# Minibinder replacements against huntingtin

Huntingtin target: KKEGPANKKERISYCQTIAETIISSNSFRNSSDFPKFLGIAVETFLLCCDDTEADVRMVADECLNKVIKALMDTHVARLQLELYKEIKKNGA

Starting minibinder: SSSEIVEALAILFEAFLRRVERVAEERPGEGDLEEALEIVERRFYRVYRLFKREAKEKLEELGSEEVDEVVEEMEELLERYMEEAREVLSQ

The two are predicted to dock like this:
């Protein structure tokens, strides 16, 4: 575990990569692997929110917010899909 | 859709609680219990504040009249998960 300004780019990149994995794939967010990955992601972002470097703290907060938005959007989409399925099933 | 929002928060809190459980199992009794509780509770509140902000924005966009009810349900969920985390850390 490295510390100091020279290693902050690695910590920033790690947070961003984790966040992109979650936000870029709707199928991943609906997969059986997602809950465990989400836990690792949230813990990572929260640890980095207490980082000694301000740039790392800022990126971690942004990543956490993006993941929360993606999760929220997935659940709204599920409701819209279920409503569509009910209309299609009852349509004649 | 108030139930979908509360369900999303439950998924997020459950994921975080699972990590708290795993860390506690790997390092049982290690460190100051009060300090660990403070850190975990601050983290639950930080996640909650961000989620609550997004949830209120989405409900307002949808024209929902259920905002107060959803917030109340989310507060209850937060308290239940923080209590479970306290139990996990106190083992």
């Amino acid at each position: 575990k490295k510390e100091g300004p020279a290693n902050k780019k690695e910590r920033i990149s790690y947070c961003q990569t984790i966040a992109e994995t979650i936000i870029s794939s709707n199928s991943f967010r609906n997969s059986s692997d997602f809950p465990k990955f989400l836990g690792i992601a949230v813990e990572t972002f929260l640890l980095c929110c207490d980082d000694t470097e301000a740039d790392v703290r800022m990126v971690a907060d942004e990543c956490l917010n993006k993941v929360i938005k993606a999760l929220m959007d997935t659940h709204v989409a599920r409701l819209q899909l279920e409503l569509y399925k009910e209309i299609k099933k009852n349509g004649a | 859709s108030s139930s979908e929002i509360v369900e999303a928060l439950a998924i997020l809190f459950e994921a975080f609680l699972r990590r708290v459980e795993r860390v506690a199992e790997e390092r049982p009794g290690e460190g100051d219990l009060e300090e660990a509780l403070e850190i975990v509770e601050r983290r639950f509140y930080r996640v909650y504040r961000l989620f609550k902000r997004e949830a209120k924005e989405k409900l307002e966009e949808l024209g929902s009249e259920e905002v107060d009810e959803v917030v109340e349900e989310m507060e209850e969920l937060l308290e239940r998960y923080m209590e479970e985390a306290r139990e996990v850390l106190s083992q």

All structures and binding effects described here are computational predictions, not measurements.

## p.Ala8Trp, p.Leu12Ile and p.Leu50Val

In binder helix 1, Ala8 touches target His75, and Leu12 meets target Leu38, Ile68 and Leu71. Leu50, in helix 2, lies against target Leu64 and Ile68.

Predicted affinity is higher, and this mutant becomes the working design. The binder repositions, with Trp8 spanning target Leu38, Leu71, Thr74 and His75, Ile12 meeting Val42, and Val50 keeping Ile68. The broad indole plausibly covers more hydrophobic surface, though no replacement can be credited individually.

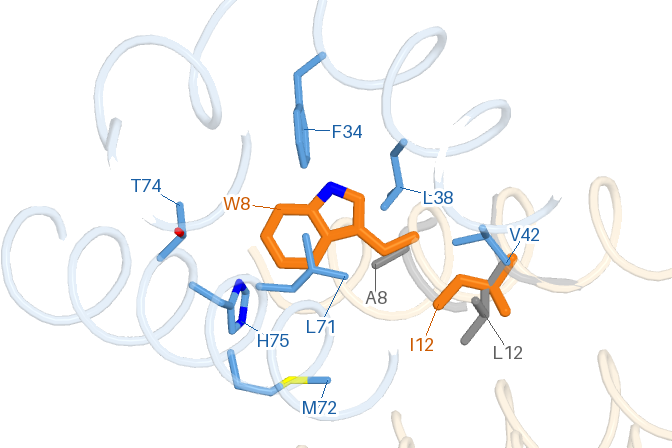
p.Ala8Trp and p.Leu12Ile near target Leu38, Val42, Leu71 and His75, with old side chains gray, new ones orange and target residues blue. Throughout, dashed lines are the polar contacts of just the one model drawn; the text follows the consensus of the predictions, so the two can differ.

## p.Leu62Phe

Binder Leu62, in helix 2, rests against target Val76, Leu79 and Gln80.

The replacement is predicted to be advantageous and is carried forward. Phe62 keeps these neighbors and reaches target Leu83, suggesting that its ring fits this largely nonpolar patch more fully.

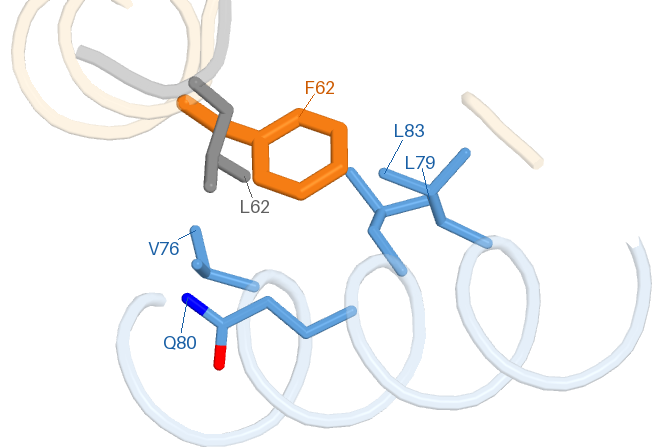
p.Leu62Phe with target Val76, Leu79, Gln80 and Leu83.

## p.Ile11Leu

In the working design, helix 1 residue Ile11 contacts target Pro35 and Leu38.

Predicted affinity is lower, so Ile11 stays. Leu11 touches only Pro35, and binder Ala15 and Arg18 lose contact with target Glu43. The different branching may alter how the helix sits.

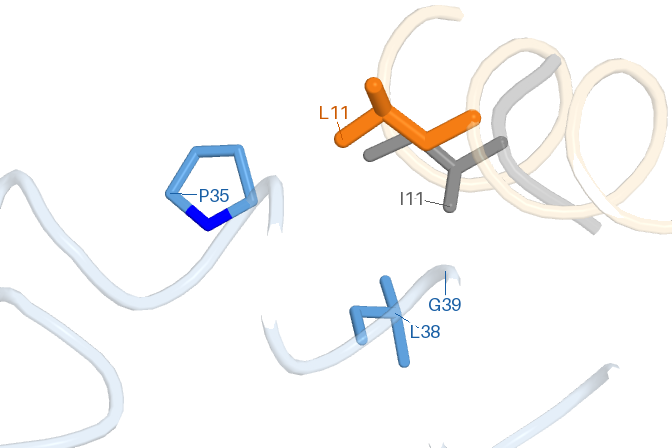
p.Ile11Leu with target Pro35, Leu38 and Gly39.

## p.Glu54Lys

Binder Glu54 lies in helix 2, against target Ile68 and Lys69.

Reversing its charge is predicted to be damaging, and the mutant is dropped. Lys54 keeps these contacts and adds target Asn65, but a positive charge beside Lys69 is probably unfavorable.

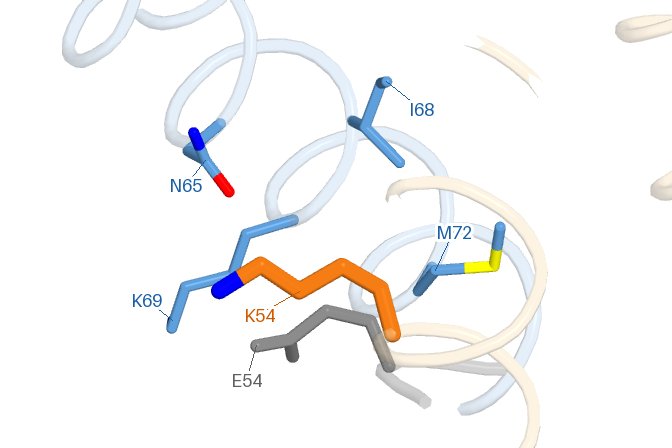
p.Glu54Lys with target Asn65, Ile68, Lys69 and Met72.

## p.Ile5Val, p.Arg22Ala and p.Arg46Lys

In binder helix 1, Ile5 touches target Met72 and His75, while Arg22 has no consistent partner. Arg46, in helix 2, forms a salt bridge with target Asp61.

The combination is predicted to be tolerated, without gain, and is not adopted. Val5 and Lys46 preserve the chemistry and contacts of their predecessors, and Ala22 remains unengaged, which likely explains the similarity.

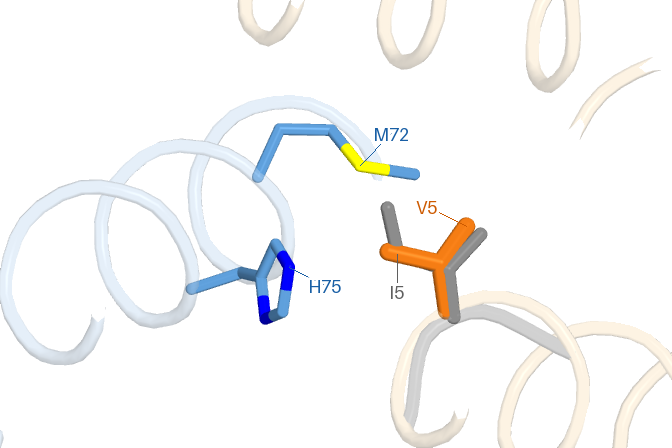
p.Ile5Val with target Met72 and His75.

## p.Arg43Glu, p.Val47Ala and p.Leu59Tyr

All lie in binder helix 2. Arg43 forms a salt bridge with target Asp50, Val47 contacts target Leu64, and Leu59 grazes target His75 and Leu79.

Predicted affinity is much lower, and the working design stands. Tyr59 hydrogen-bonds to His75, but Glu43 and Ala47 only brush target Leu46 and Ile68, respectively. The lost salt bridge is a plausible cause, although this mutant does not isolate it.

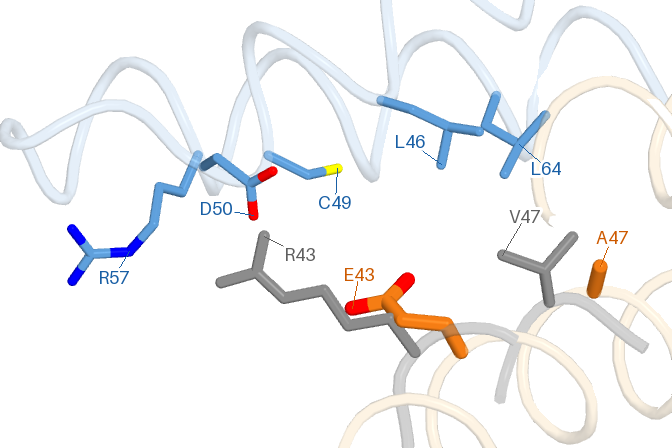
p.Arg43Glu and p.Val47Ala with target Leu46, Asp50 and Leu64.

## p.Val23Phe and p.Lys58Glu

Binder Val23, in helix 1, makes no lasting target contact. Lys58, in helix 2, leans on target Met72 and pairs with Asp73.

This mutant has lower predicted affinity and is set aside. Phe23 finds no partner either. Glu58 keeps Met72 and bridges to target Lys69, but repulsion from Asp73 may outweigh the new pairing.

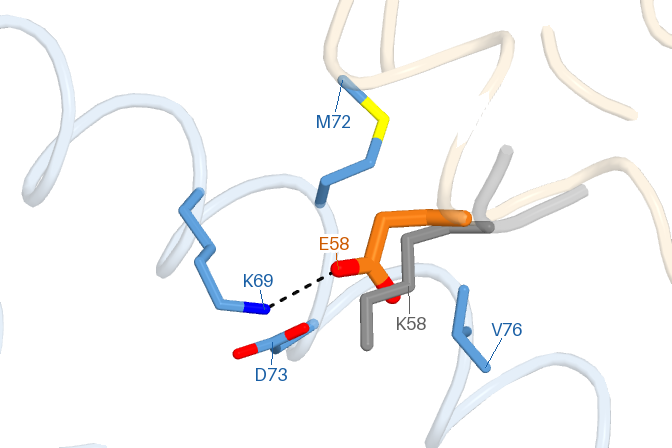
p.Lys58Glu with target Lys69, Met72 and Asp73.

## p.Arg43Met

This replacement changes only binder Arg43, the helix 2 partner of target Asp50.

It is predicted to be severely damaging, so arginine stays. Met43 lies against target Leu46 but carries no charge, and the nonpolar contact apparently cannot make up for the salt bridge.

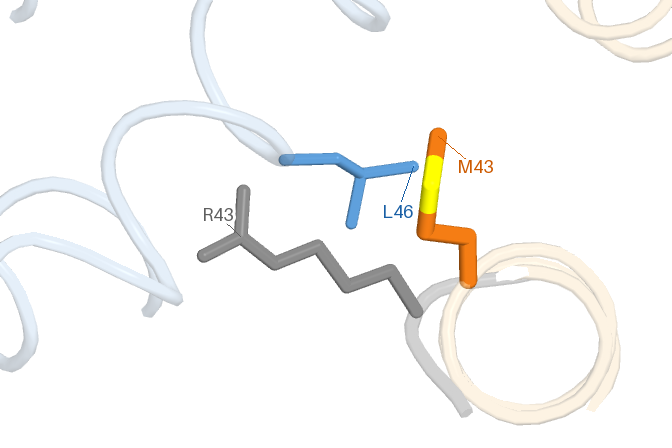
p.Arg43Met with target Leu46.

## p.Glu4Gln and p.Phe16Asp

In binder helix 1, Glu4 hydrogen-bonds to target His75 and pairs with Arg78, while Phe16 touches target Leu46.

Predicted affinity is essentially unchanged, and neither replacement is kept. Gln4 retains the hydrogen bond and touches Arg78 without a salt bridge; Asp16 still meets Leu46. The contacts do not explain why exchanging an aromatic ring for an acid costs so little.

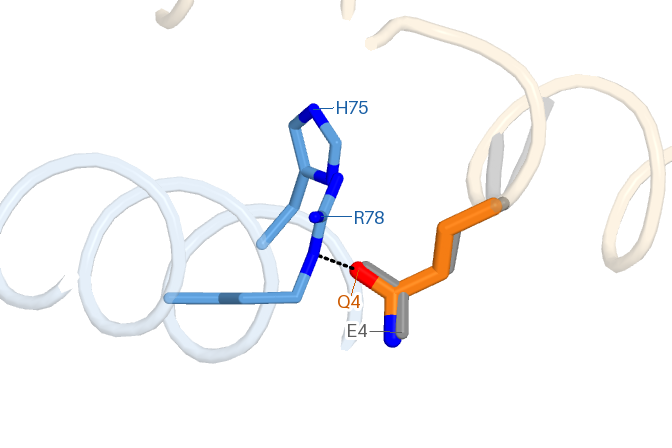
p.Glu4Gln with target His75 and Arg78.

## p.Phe51Tyr

Binder Phe51, in helix 2, sits against target Ile68 and Met72.

Tyrosine is predicted to be tolerated but offers no advantage, so Phe51 remains. Tyr51 has the same partners, suggesting that the ring does the work and the hydroxyl adds little.

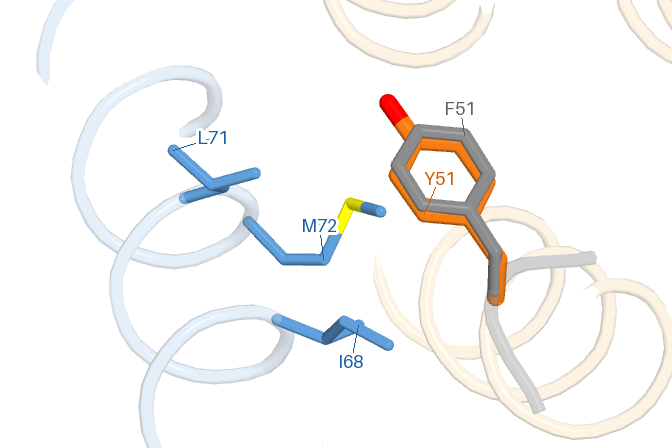
p.Phe51Tyr with target Ile68, Leu71 and Met72.

## p.Arg18Glu, p.Arg46His and p.Leu59Gly

Binder Arg18, in helix 1, pairs with target Glu43. In helix 2, Arg46 pairs with target Asp61, and Leu59 lightly contacts target His75 and Leu79.

The mutant is discarded, as predicted affinity is far lower. Glu18 and Gly59 have no stable partners, while His46 hydrogen-bonds to Asp61 and touches target Leu46 and Leu64. Lost salt bridges could contribute, as could glycine's tendency to destabilize helices.

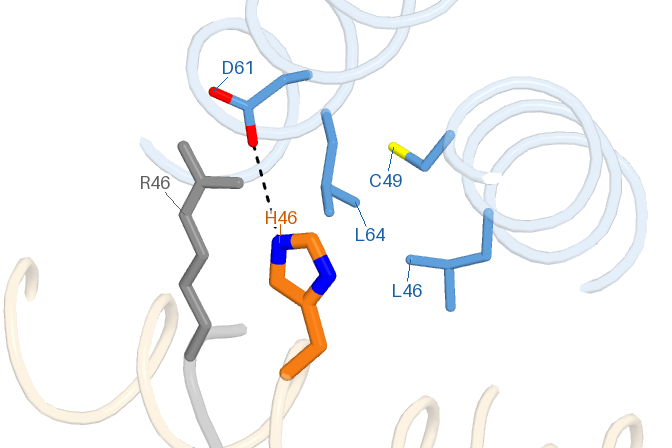
p.Arg46His with target Leu46, Cys49, Asp61 and Leu64.

## p.Glu4Asn, p.Ala15Glu and p.Arg43Leu

In binder helix 1, Glu4 engages target His75 and Arg78, and Ala15 touches target Val42 and Glu43. Binder Arg43, in helix 2, pairs with target Asp50.

Together these are predicted to be strongly damaging, and none is retained. Asn4 touches only Arg78, Glu15 meets target Gly39 near the similarly charged Glu43, and Leu43 contacts target Leu46. Given the p.Arg43Met result, losing the Asp50 bridge could be sufficient explanation.

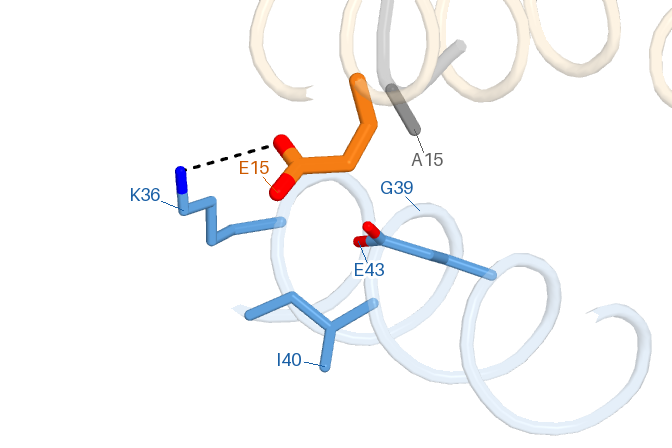
p.Ala15Glu with target Lys36, Gly39, Ile40 and Glu43.

## p.Phe51Val

The ring of binder Phe51 covers target Ile68 and Met72 from helix 2.

With valine, predicted affinity is lower, and the working design is unchanged. Val51 reaches Ile68 but not Met72. Since tyrosine is tolerated, this site seems to prefer a large ring.

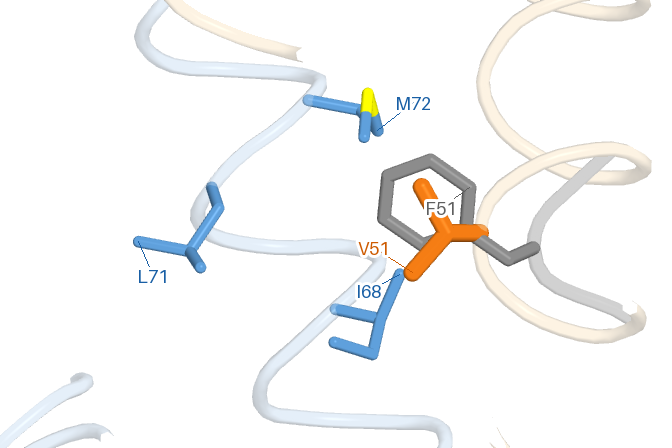
p.Phe51Val with target Ile68, Leu71 and Met72.

## p.Arg43Leu

Here leucine is the only change, replacing the helix 2 arginine that pairs with target Asp50.

Predicted affinity is again much lower, so Arg43 is retained. Like methionine, leucine touches target Leu46 and leaves Asp50 unpaired. These single replacements point to the salt bridge as an anchor.

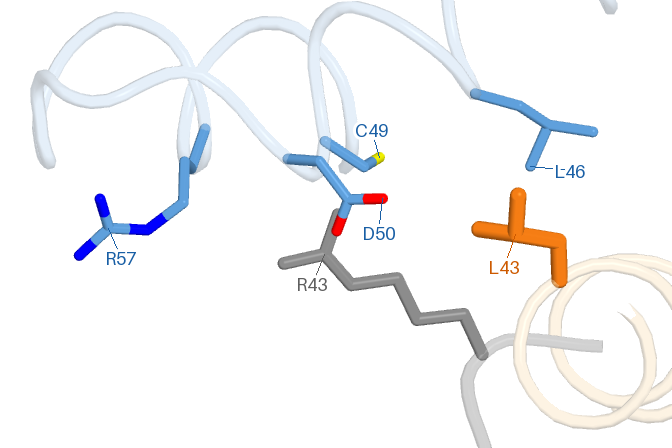
p.Arg43Leu with target Leu46, Cys49 and Asp50.

## p.Ala55Val

Binder Ala55, in helix 2, contacts target Met72.

The predicted effect is neutral, and alanine stays. Val55 also contacts Met72, which gains binder Glu54 and Leu59 as neighbors but loses Phe51. The added bulk appears merely to redistribute the packing.

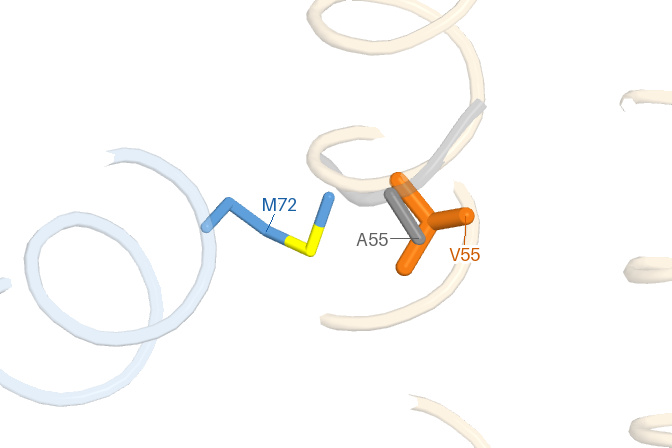
p.Ala55Val with target Met72.

## p.Glu4Ile, p.Ile5Thr and p.Lys58Tyr

In binder helix 1, Glu4 bonds with target His75 and Arg78, and Ile5 touches target Met72 and His75. Lys58, in helix 2, contacts Met72 and pairs with target Asp73.

This set is predicted to be very damaging and is rejected. Ile4 makes only packing contacts, Thr5 scarcely reaches its neighbors, and Tyr58 turns to target Val76 and hydrogen-bonds to His75. The lost Asp73 pairing and thinner packing at position 5 may both matter.

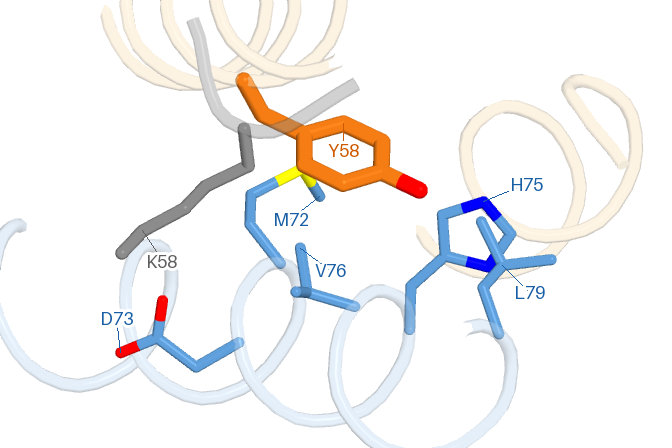
p.Lys58Tyr with target Met72, Asp73, His75 and Val76.

## p.Ile11Ala and p.Ala15Glu

Both sit in binder helix 1, Ile11 against target Pro35 and Leu38, and Ala15 against target Val42 and Glu43.

Predicted affinity is higher, making this the new working design. Ala11 keeps Pro35. Glu15 lies along target Gly39 and Ile40 and forms a salt bridge with Lys36, though it remains near the acidic Glu43. Binder Trp8 gains target Phe34, while binder Arg18 loses its Glu43 bridge.

The Lys36 pairing, absent from the earlier Glu15 mutant, may drive the gain, perhaps with Ala11 letting the helix settle. Neither replacement is tested alone.

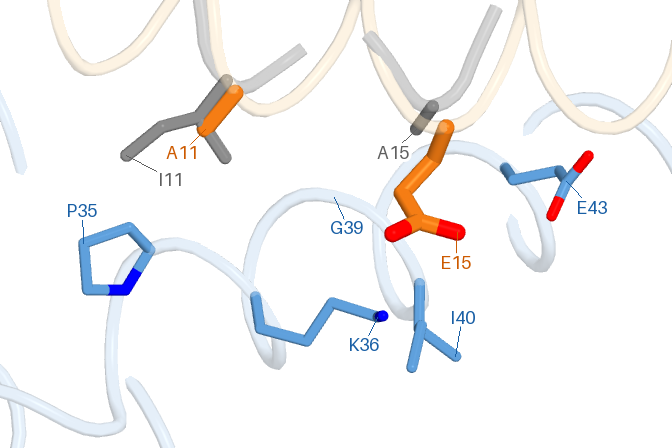
p.Ile11Ala and p.Ala15Glu with target Pro35, Lys36, Gly39, Ile40 and Glu43.

## p.Ile5Gln and p.Phe62Trp

Binder Ile5, in helix 1, touches target Met72 and His75. Phe62, in helix 2, covers target Val76, Leu79 and Gln80.

Predicted affinity is sharply lower, and both original residues stay. The binder moves on the target, and neither new side chain holds a contact. Glutamine may be too polar for its site, tryptophan too bulky, or both.

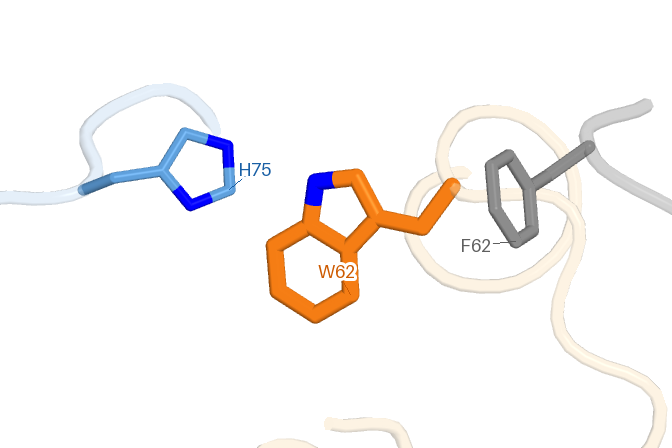
p.Phe62Trp with target His75.

## p.Arg18Glu

In the working design, helix 1 residue Arg18 now lies near target Lys36, which is also positive.

The replacement is predicted to be tolerated, with no clear gain, and is not adopted. Glu18 forms a salt bridge with Lys36, perhaps adding little because binder Glu15 already pairs with that lysine.

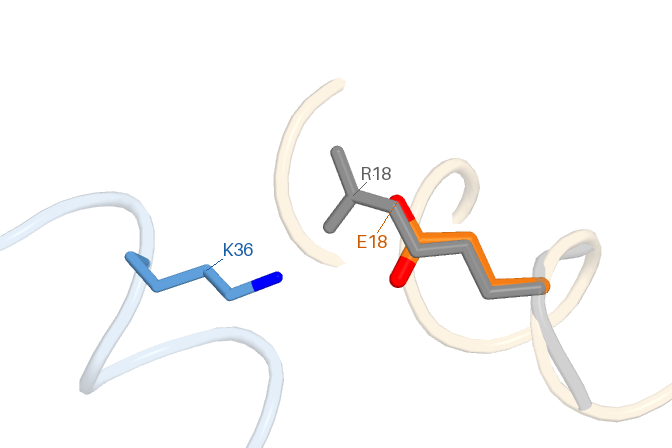
p.Arg18Glu with target Lys36.

## The resulting design

The best design combines p.Ala8Trp, p.Ile11Ala, p.Leu12Ile, p.Ala15Glu, p.Leu50Val and p.Leu62Phe. Its predicted affinity is far higher than that of the starting minibinder, and its interface is modelled with confidence.

Final sequence: SSSEIVEWLAAIFEEFLRRVERVAEERPGEGDLEEALEIVERRFYRVYRVFKREAKEKLEEFGSEEVDEVVEEMEELLERYMEEAREVLSQ

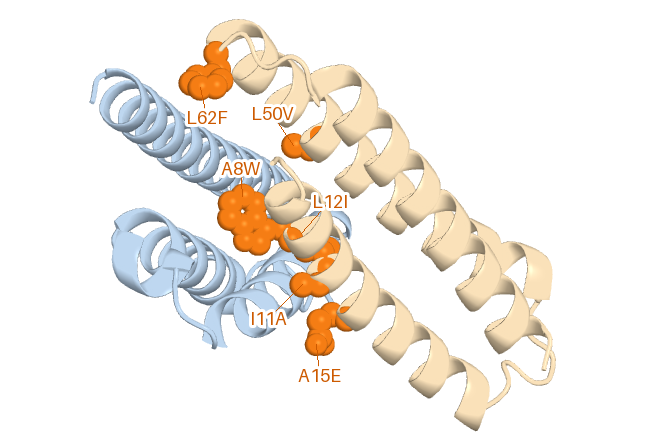
The final complex, with the target pale blue, the binder pale orange and side chains that differ from the start as orange spheres.

## What this target wants from a binder

The predictions favor hydrophobic coverage of the target's helices. Binder Trp8 spans target Phe34, Leu38 and Leu71, an aromatic ring at position 51 covers Ile68 and Met72, and Phe62 meets Val76 and Leu79. Aliphatic residues at binder positions 5, 12 and 50 fill in around them.

They also favor complementary charges, most clearly binder Arg43 opposite target Asp50. Evidence from combined replacements supports positive residues at binder positions 46 and 58, facing target Asp61 and Asp73, and Glu15, accompanied by Ala11, facing target Lys36. Binder Glu54 is preferred to lysine beside target Lys69.

In these models, the changes to avoid are removing the charge at binder position 43, shrinking the ring at 51 to valine, placing leucine at 11, and combining a polar residue at 5 with tryptophan at 62.